Designing a minibinder against a carboxymuconolactone decarboxylase-like protein

A glycine sits exposed on one of the target's helices, and its missing side chain leaves room for a binder's aromatic ring to lie against the backbone. The target is a carboxymuconolactone decarboxylase-like domain-containing protein from an unclassified Oleiphilus, and the binder is a helical miniprotein of 86 residues. All structures and outcomes here are computed predictions, untested by experiment.

Target sequence: MSEQNKNLHATEDRKDVIAKLQELSPDFVGMISEFALGKVFDRPVLDDKLKEVVAITALISLGTERLLGHLESALADGFSKDELAEIIMLASIYLGFPRAIDAMLMLHEVASVQSNTAGLQGEK

Starting binder: SRKEEIRRALREAVRKGKFLRIERFFYLVFGDAYREDIRLYRILVKNEDNLSEEQRERLEEIEEELVDIIEEMLEAAEEYRRRRGR

Predicted complex (target, then binder):
């Protein structure tokens, strides 16, 4: 699982994302930067953990691999594995078990990497 | 320079455990493409006093790309604001 995840995106493709979006609409890139970073992510009422709960819950419903990074970063930055499992369990009531099972399996994968020294081993 | 300010802010964010909002941005724009680099960046910065030469080169390589992306996005926001600021 983790080796396959390392190879999901070619380095060249990731460097081109901004350029491709700019070709379609420079306003869209500017809107992402201004609105998401400047006006929503930094709003003070919710702390970063609550903001991340919102993001994780939305991404579970979409069934996207974008969830992997959010789970991994949450574990690194203040969530316990148990807290994330509880979030996914609660989300299952509203989103259904197939999405929740996929999310639990992603959590299991990233928690295994984080609890080991695999991060240092993966640097090459 | 702005790149140097961004570099310092990134390192400080990792050291203080406040890196999540930066990670959230990268996942929003790039999906999974930077997940491994971001994981490695966190580890290398947190262990920065004990890095081998290869690890330090790897840290600097990742950091340069993250800094360039953030600067490019800040410029995009400024340009958008200029076009829409009336």
């Amino acid at each position: 699982m983790s080796e396959q995840n390392k190879n999901l995106h070619a380095t060249e493709d990731r460097k081109d994302v901004i350029a491709k979006l700019q070709e379609l609409s420079p306003d869209f890139v500017g809107m992402i930067s201004e609105f998401a970073l400047g006006k929503v992510f930094d709003r003070p009422v919710l702390d970063d953990k609550l903001k991340e709960v919102v993001a994780i819950t939305a991404l579970i419903s979409l069934g996207t691999e974008r969830l992997l990074g959010h789970l991994e970063s949450a574990l690194a930055d203040g969530f316990s594995k148990d807290e994330l499992a509880e979030i996914i369990m609660l989300a299952s009531i509203y989103l259904g078990f197939p999405r929740a099972i996929d999310a639990m399996l992603m959590l299991h994968e990233v928690a295994s990497v984080q609890s080991n020294t695999a991060g240092l081993q993966g640097e090459k | 320079s702005r790149k140097e300010e961004i570099r310092r802010a990134l390192r400080e964010a990792v050291r203080k455990g406040k890196f999540l909002r930066i990670e959230r941005f990268f996942y929003l724009v790039f999906g999974d493409a930077y997940r491994e680099d971001i994981r490695l960046y966190r580890i290398l910065v947190k262990n920065e006093d004990n890095l081998s030469e290869e690890q330090r080169e790897r840290l600097e390589e990742i950091e340069e790309e993250l800094v360039d992306i953030i600067e490019e996005m800040l410029e995009a926001a400024e340009e958008y604001r200029r076009r829409r600021g009336r």

That glycine is target G69, covered by binder Y27. The binder's second and third helices occupy the surrounding surface, while its fourth runs along target D27 to E34. Every replacement is made in the binder, and each variant is compared with the incumbent, the best design so far.

1. L to R at position 20, R to K at position 21 and D to Y at position 32 are together expected to reduce affinity. The model cannot place this variant reliably. In the incumbent, binder L20 rests against target E52, S73 and D77, and binder R21 pairs with target D42. Disturbing either could matter, but the effects cannot be separated.

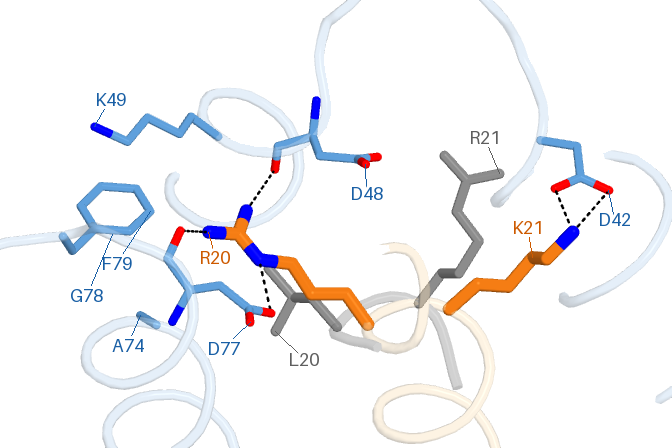
L to R at position 20 and R to K at position 21 near target D42, D48 and D77, with old side chains gray, new ones orange and target residues blue. Dashes in these pictures mark polar contacts in a single prediction; the text follows the consensus of the predictions, so the two can differ.

2. F to I at position 19 and V to M at position 29, both in the second helix, are expected to enhance affinity. Binder V29 only grazes the target, whereas the longer methionine packs against target I32. Position 19 goes from brushing target D77 to having no lasting contact. Better hydrophobic filling is a possible explanation, though neither replacement is isolated. Both are carried forward.

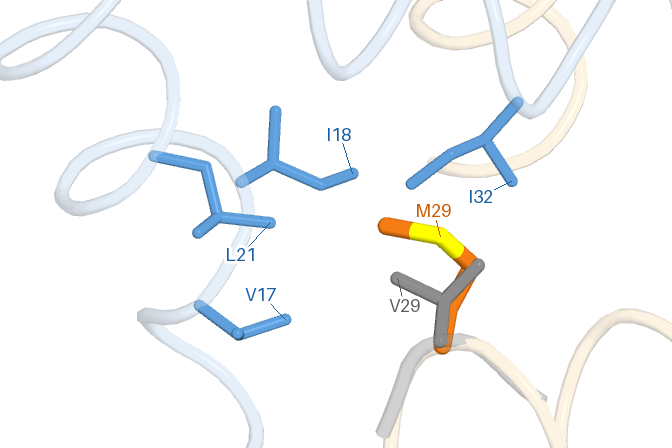
V to M at position 29, with target V17, I18, L21 and I32.

3. With Y to H at position 27, F to Y at position 30 and R to N at position 84, expected affinity falls. Histidine preserves the contacts with target R66, G69, H70 and S73, and binder Y30 stays on target V17 and I18 while adding R14. Binder N84 loses the salt bridge to target E34. That loss, or a more polar ring on a hydrophobic patch, may contribute.

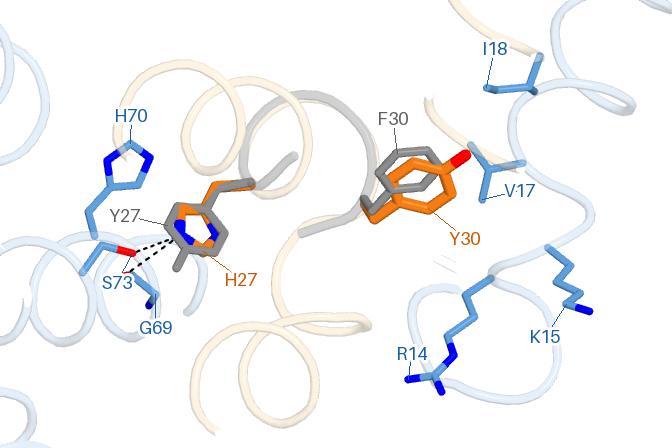
Y to H at position 27 and F to Y at position 30, with target V17, I18, G69 and H70.

4. L to S at position 28 is expected to reduce affinity. The binder's backbone here loses its hydrogen bond to target R66, and nearby binder F25 comes away from target S33 and F41. Serine is small and a poorer helix former, so leucine probably helps hold this stretch in place.

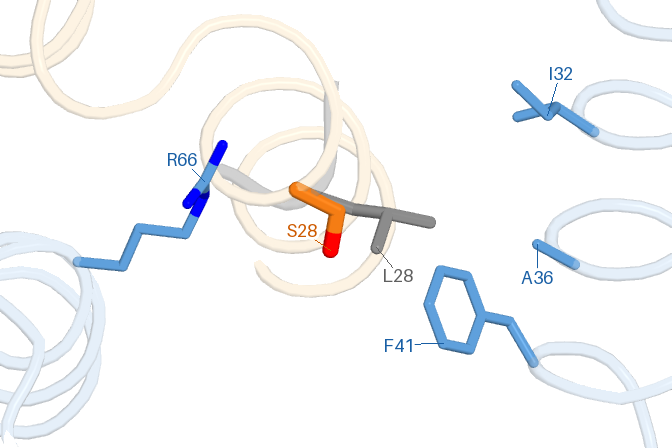
L to S at position 28, with target I32, A36, F41 and R66.

5. Combining L to E at position 40 with Y to R at position 80 lowers expected affinity. Position 40 makes no persistent target contact either way. In the fourth helix, binder Y80 lies across target D27, G30, M31 and E34. Arginine keeps the middle two and forms a salt bridge with E34, but binder R84 loses its own, so the charge pairing may simply change hands.

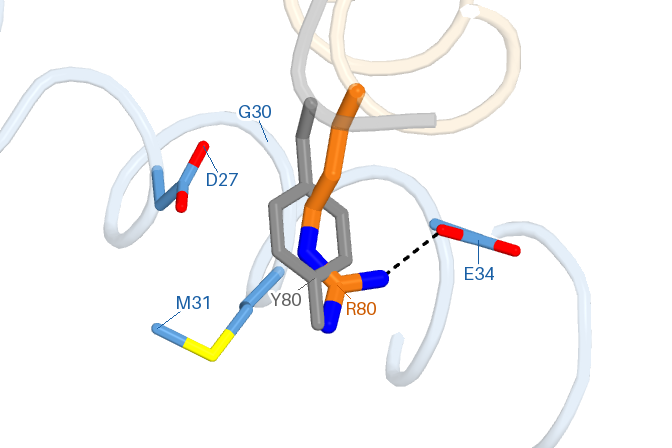
Y to R at position 80, with target D27, G30, M31 and E34.

6. K to E at position 18, L to E at position 20 and L to P at position 40 are expected to reduce affinity sharply. No dependable binding arrangement emerges. Glutamate at position 20 would put negative charge where leucine touches target D77, and proline could disrupt the binder's third helix.

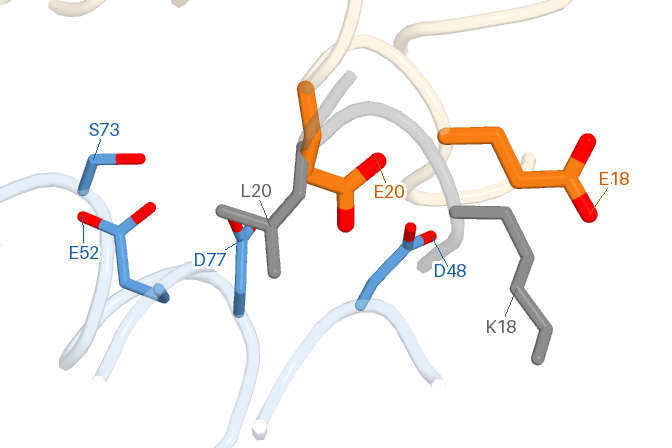
K to E at position 18 and L to E at position 20, with target D48, E52, S73 and D77.

7. For D to E at position 49 with Y to R at position 80, the expectation is reduced affinity. Position 49 lies in a loop, off the interface. Binder R80 pairs with target E34 and still covers D27, G30 and M31, while binder R83 loses a hydrogen bond to the target P26 backbone. These small shifts offer no clear explanation.

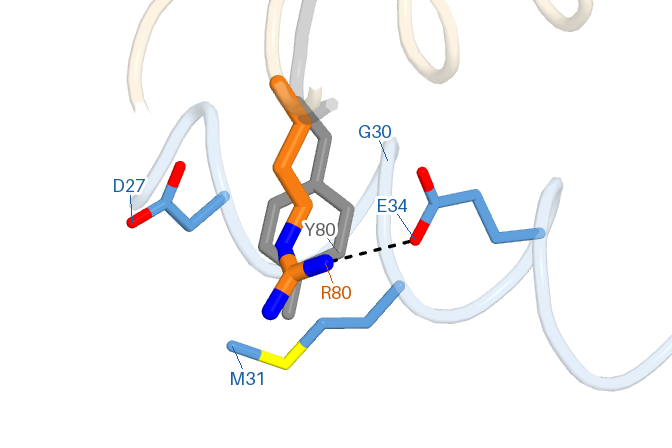
Y to R at position 80, with target D27, G30, M31 and E34.

8. E to A at position 23 is expected to enhance affinity greatly. Glutamate hydrogen-bonds to target S73, which alanine scarcely reaches, yet neighboring contacts develop. Binder I19 now packs on target S73 and bonds through its backbone to D77, and binder K18 pairs with target D48. A small, uncharged side chain seems to let the helix settle against this acidic region. The variant becomes the incumbent.

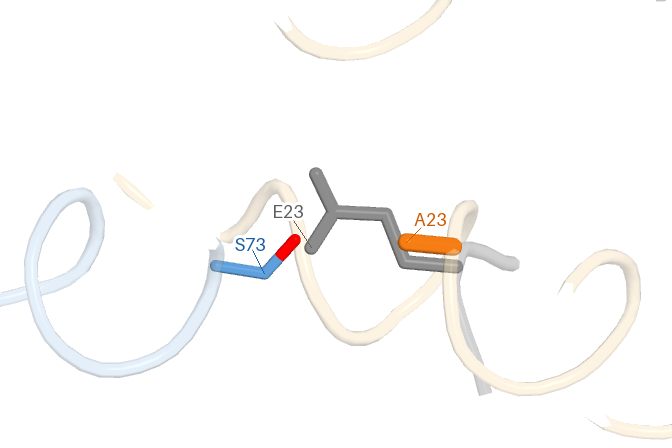
E to A at position 23, with target S73.

9. D to E at position 37 and R to I at position 83 leave expected affinity essentially unchanged. The acid at binder position 37 switches partners from target R14 to K15, and isoleucine gives up the salt bridge to target D27. Exposed salt bridges compete with water, which may make them inexpensive to lose. The incumbent stays.

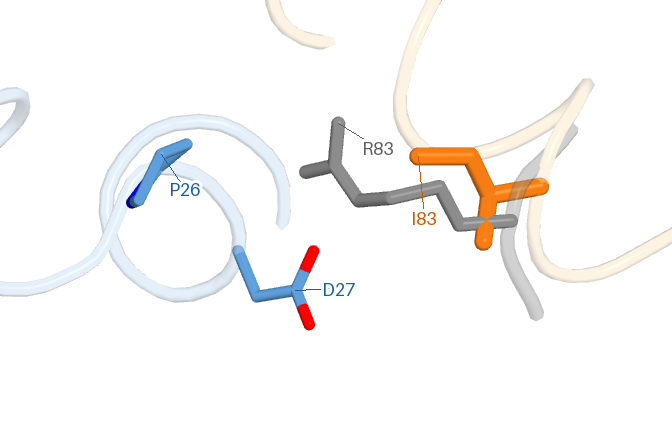
R to I at position 83, with target P26 and D27.

10. On its own, Y to R at position 80 is expected to make little difference to affinity. Arginine retains packing on target G30 and M31, and exchanges the ring's contacts with D27 and E34 for a salt bridge to E34. The trade appears even, and the incumbent is retained.

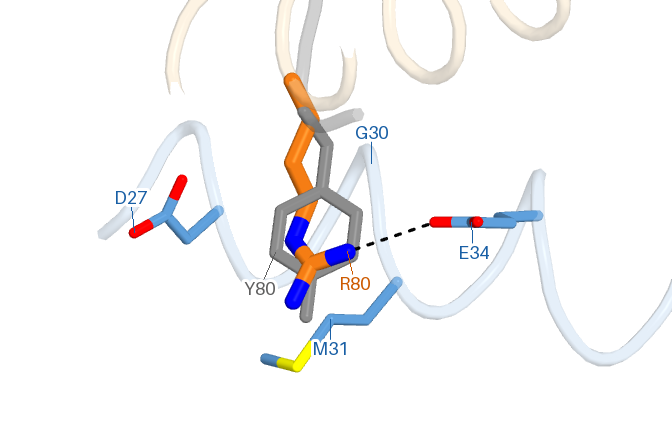
Y to R at position 80, with target D27, G30, M31 and E34.

11. R to V at position 24, R to E at position 35 and R to P at position 39 bring a steep drop in expected affinity. The variant cannot be positioned with confidence. In the incumbent, binder R24 engages target F41 and D42, while binder R35 and R39 both pair with target E72. Removing these charges, facing E72 with another acid and putting proline in a helix are all plausible causes.

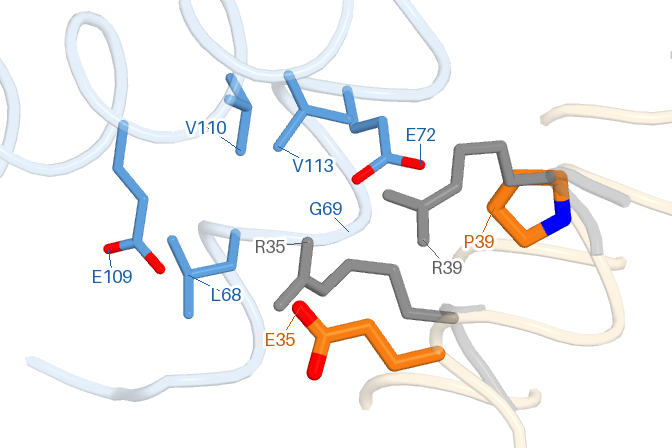
R to E at position 35 and R to P at position 39, overlaid on the earlier design's pose, with target L68, E72 and V113.

12. With M to V at position 29, E to R at position 65 and D to E at position 68, affinity is expected to hold level. Valine gives up firm packing on target I32, and neither new fourth-helix residue makes a lasting target contact. This casts doubt on methionine as the source of the gain in variant 2. Nothing is carried forward.

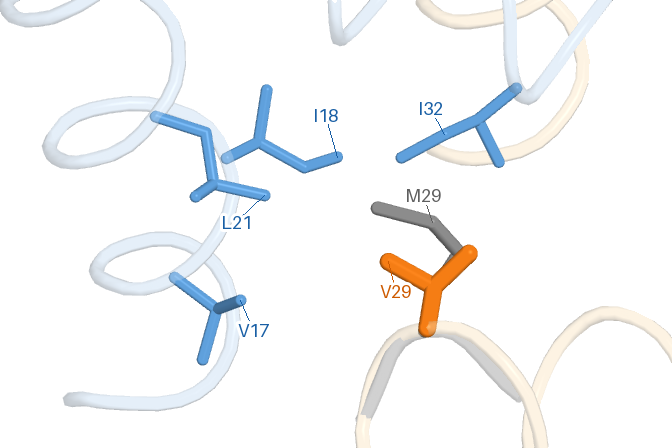
M to V at position 29, with target V17, I18, L21 and I32.

13. A to N at position 23 is expected to reduce affinity substantially. Asparagine restores a hydrogen bond to target S73, but binder Y27 loses its bonds to target R66 and G69, and binder K18 parts from target D48. Since both glutamate and neutral asparagine fare much worse than alanine, charge alone is an insufficient explanation. The space probably favors a small side chain.

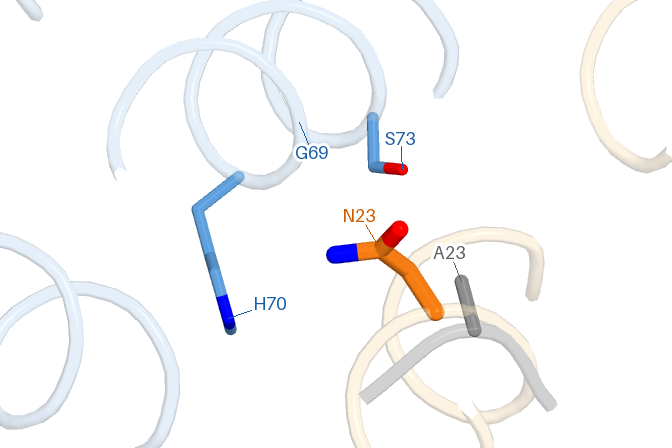
A to N at position 23, with target G69, H70 and S73.

14. Expected affinity declines with F to L at position 30 and R to Y at position 42. Leucine still touches target V17 and I18, though it may cover them less fully than a ring. Binder Y42 keeps the packing on target A76 and adds a hydrogen bond to its backbone. The contacts do not reveal which replacement is costly.

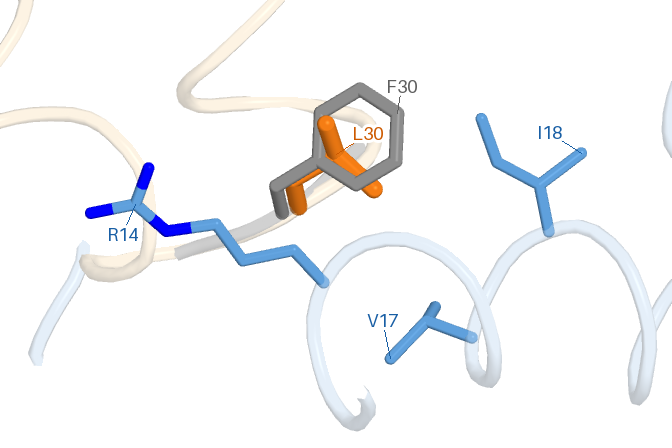
F to L at position 30, with target R14, V17 and I18.

15. R to Y at position 24, Y to L at position 27 and R to I at position 35 are expected to reduce affinity severely. Binder Y24 packs on target F41, E52 and H70 but cannot form the salt bridge to D42. Binder L27 lacks the hydrogen bonds to target G69 and S73, and binder I35 loses the charge pairing with target E72. Hydrophobic packing seems a poor substitute for these polar interactions.

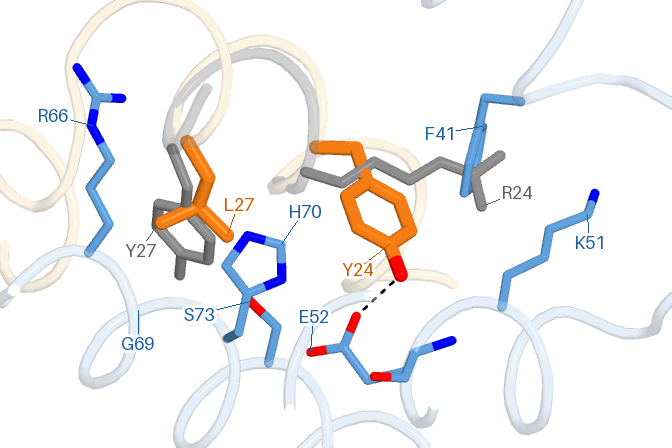
R to Y at position 24 and Y to L at position 27, with target F41, E52, G69, H70 and S73.

16. K to N at position 18, L to W at position 28 and E to N at position 65 cut expected affinity heavily. Tryptophan adds packing on target I32, A36 and F41, but binder L20 separates from target D77. Binder N18 offers target D48 a hydrogen bond in place of a salt bridge, and position 65 loses its faint contacts. The bulky ring may displace the helix, although the lost charge could also matter.

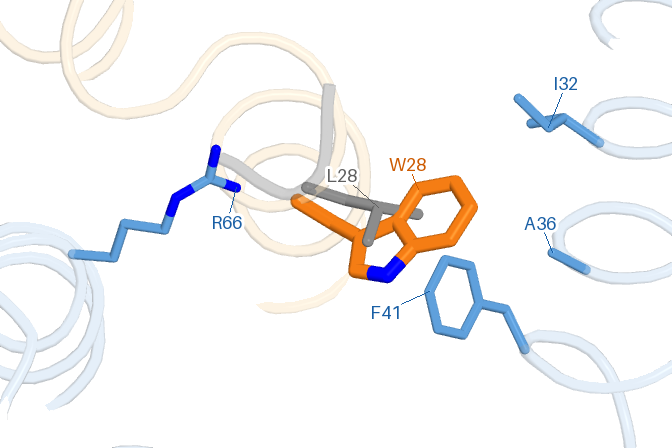
L to W at position 28, with target I32, A36, F41 and R66.

17. Y to R at position 80 with R to K at position 84 has no appreciable effect on expected affinity. Binder R80 pairs with both target D27 and E34, perhaps compensating as binder K84 lets go of E34. The incumbent stands.

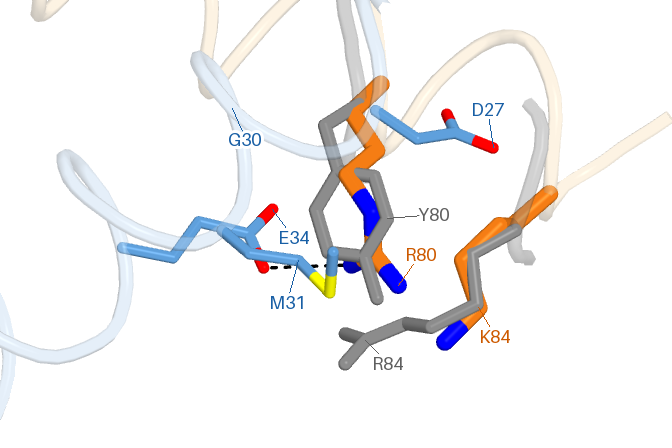
Y to R at position 80 and R to K at position 84, with target D27, G30, M31 and E34.

18. D to L at position 32, L to E at position 40 and Y to R at position 80 are expected to enhance affinity. Binder D32 sits near the like charge of target E65, whereas leucine packs against E65 and L68. Binder E40 stays off the interface, and binder R80 again pairs with target E34. Those two replacements fare worse together in variant 5, so leucine is the likeliest contributor, though it is never tested alone. All three enter the incumbent.

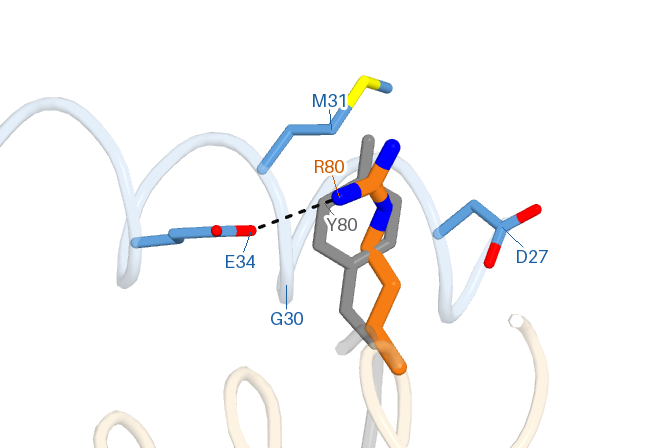
Y to R at position 80, with target D27, G30, M31 and E34.

19. F to M at position 25, M to V at position 29 and R to Y at position 80 leave expected affinity about where it is. Methionine takes over the ring's contact with target L37, valine loosens the contact with target I32, and tyrosine again spans target D27, G30, M31 and E34. These positions appear tolerant, and the incumbent remains.

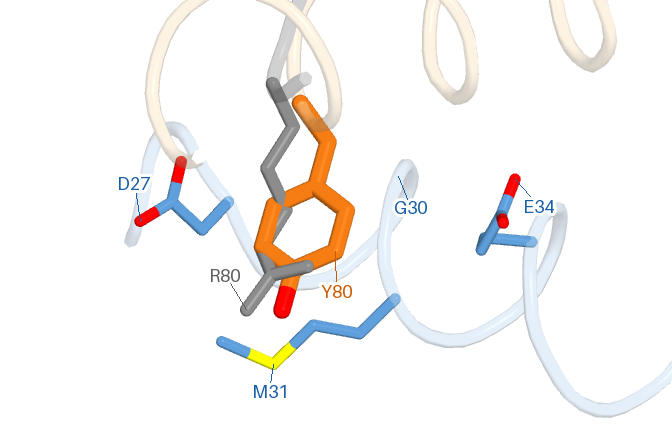
R to Y at position 80, with target D27, G30, M31 and E34.

The best design overall is variant 18, which differs from the start by I19, A23, M29, L32, E40 and R80. Its interface is modelled with confidence, and its expected affinity is far above the starting design's.

Final binder: SRKEEIRRALREAVRKGKILRIARFFYLMFGLAYREDIREYRILVKNEDNLSEEQRERLEEIEEELVDIIEEMLEAAEERRRRRGR

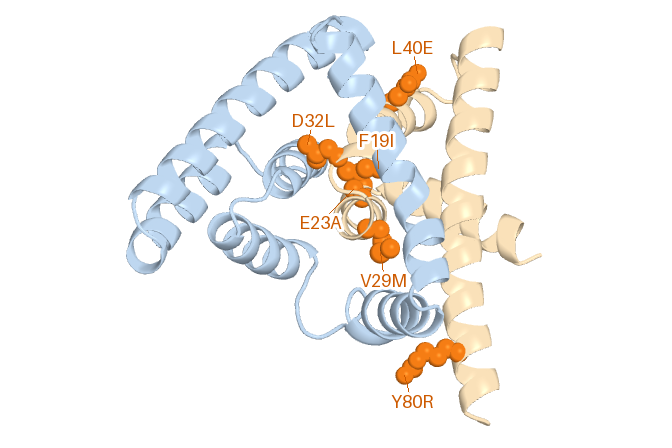
The final complex, with the target pale blue, the binder pale orange and side chains that differ from the start as orange spheres.

The predictions favor a binder whose second helix fits closely against the target. The clearest evidence is for alanine at position 23, facing target S73, and for leucine over serine at position 28, by target R66. Combined replacements give less certain support to binder L20 against target S73 and D77, Y27 over target G69, F30 on target V17 and I18, and L32 beside target E65 and L68.

Around that core, the predictions favor positive charges facing the target's acids: binder K18 and R21 at target D48, binder R24 at target D42, and binder R35 and R39 at target E72. In the fourth helix, binder M73 lies against target I18, V29 and I32, though it is never varied. Position 80 accepts tyrosine or arginine, and position 29 appears to accept valine or methionine. The choices to avoid are larger polar side chains at position 23, serine at position 28 and, more tentatively, tryptophan at position 28, acids facing the target's acids and proline within the third helix.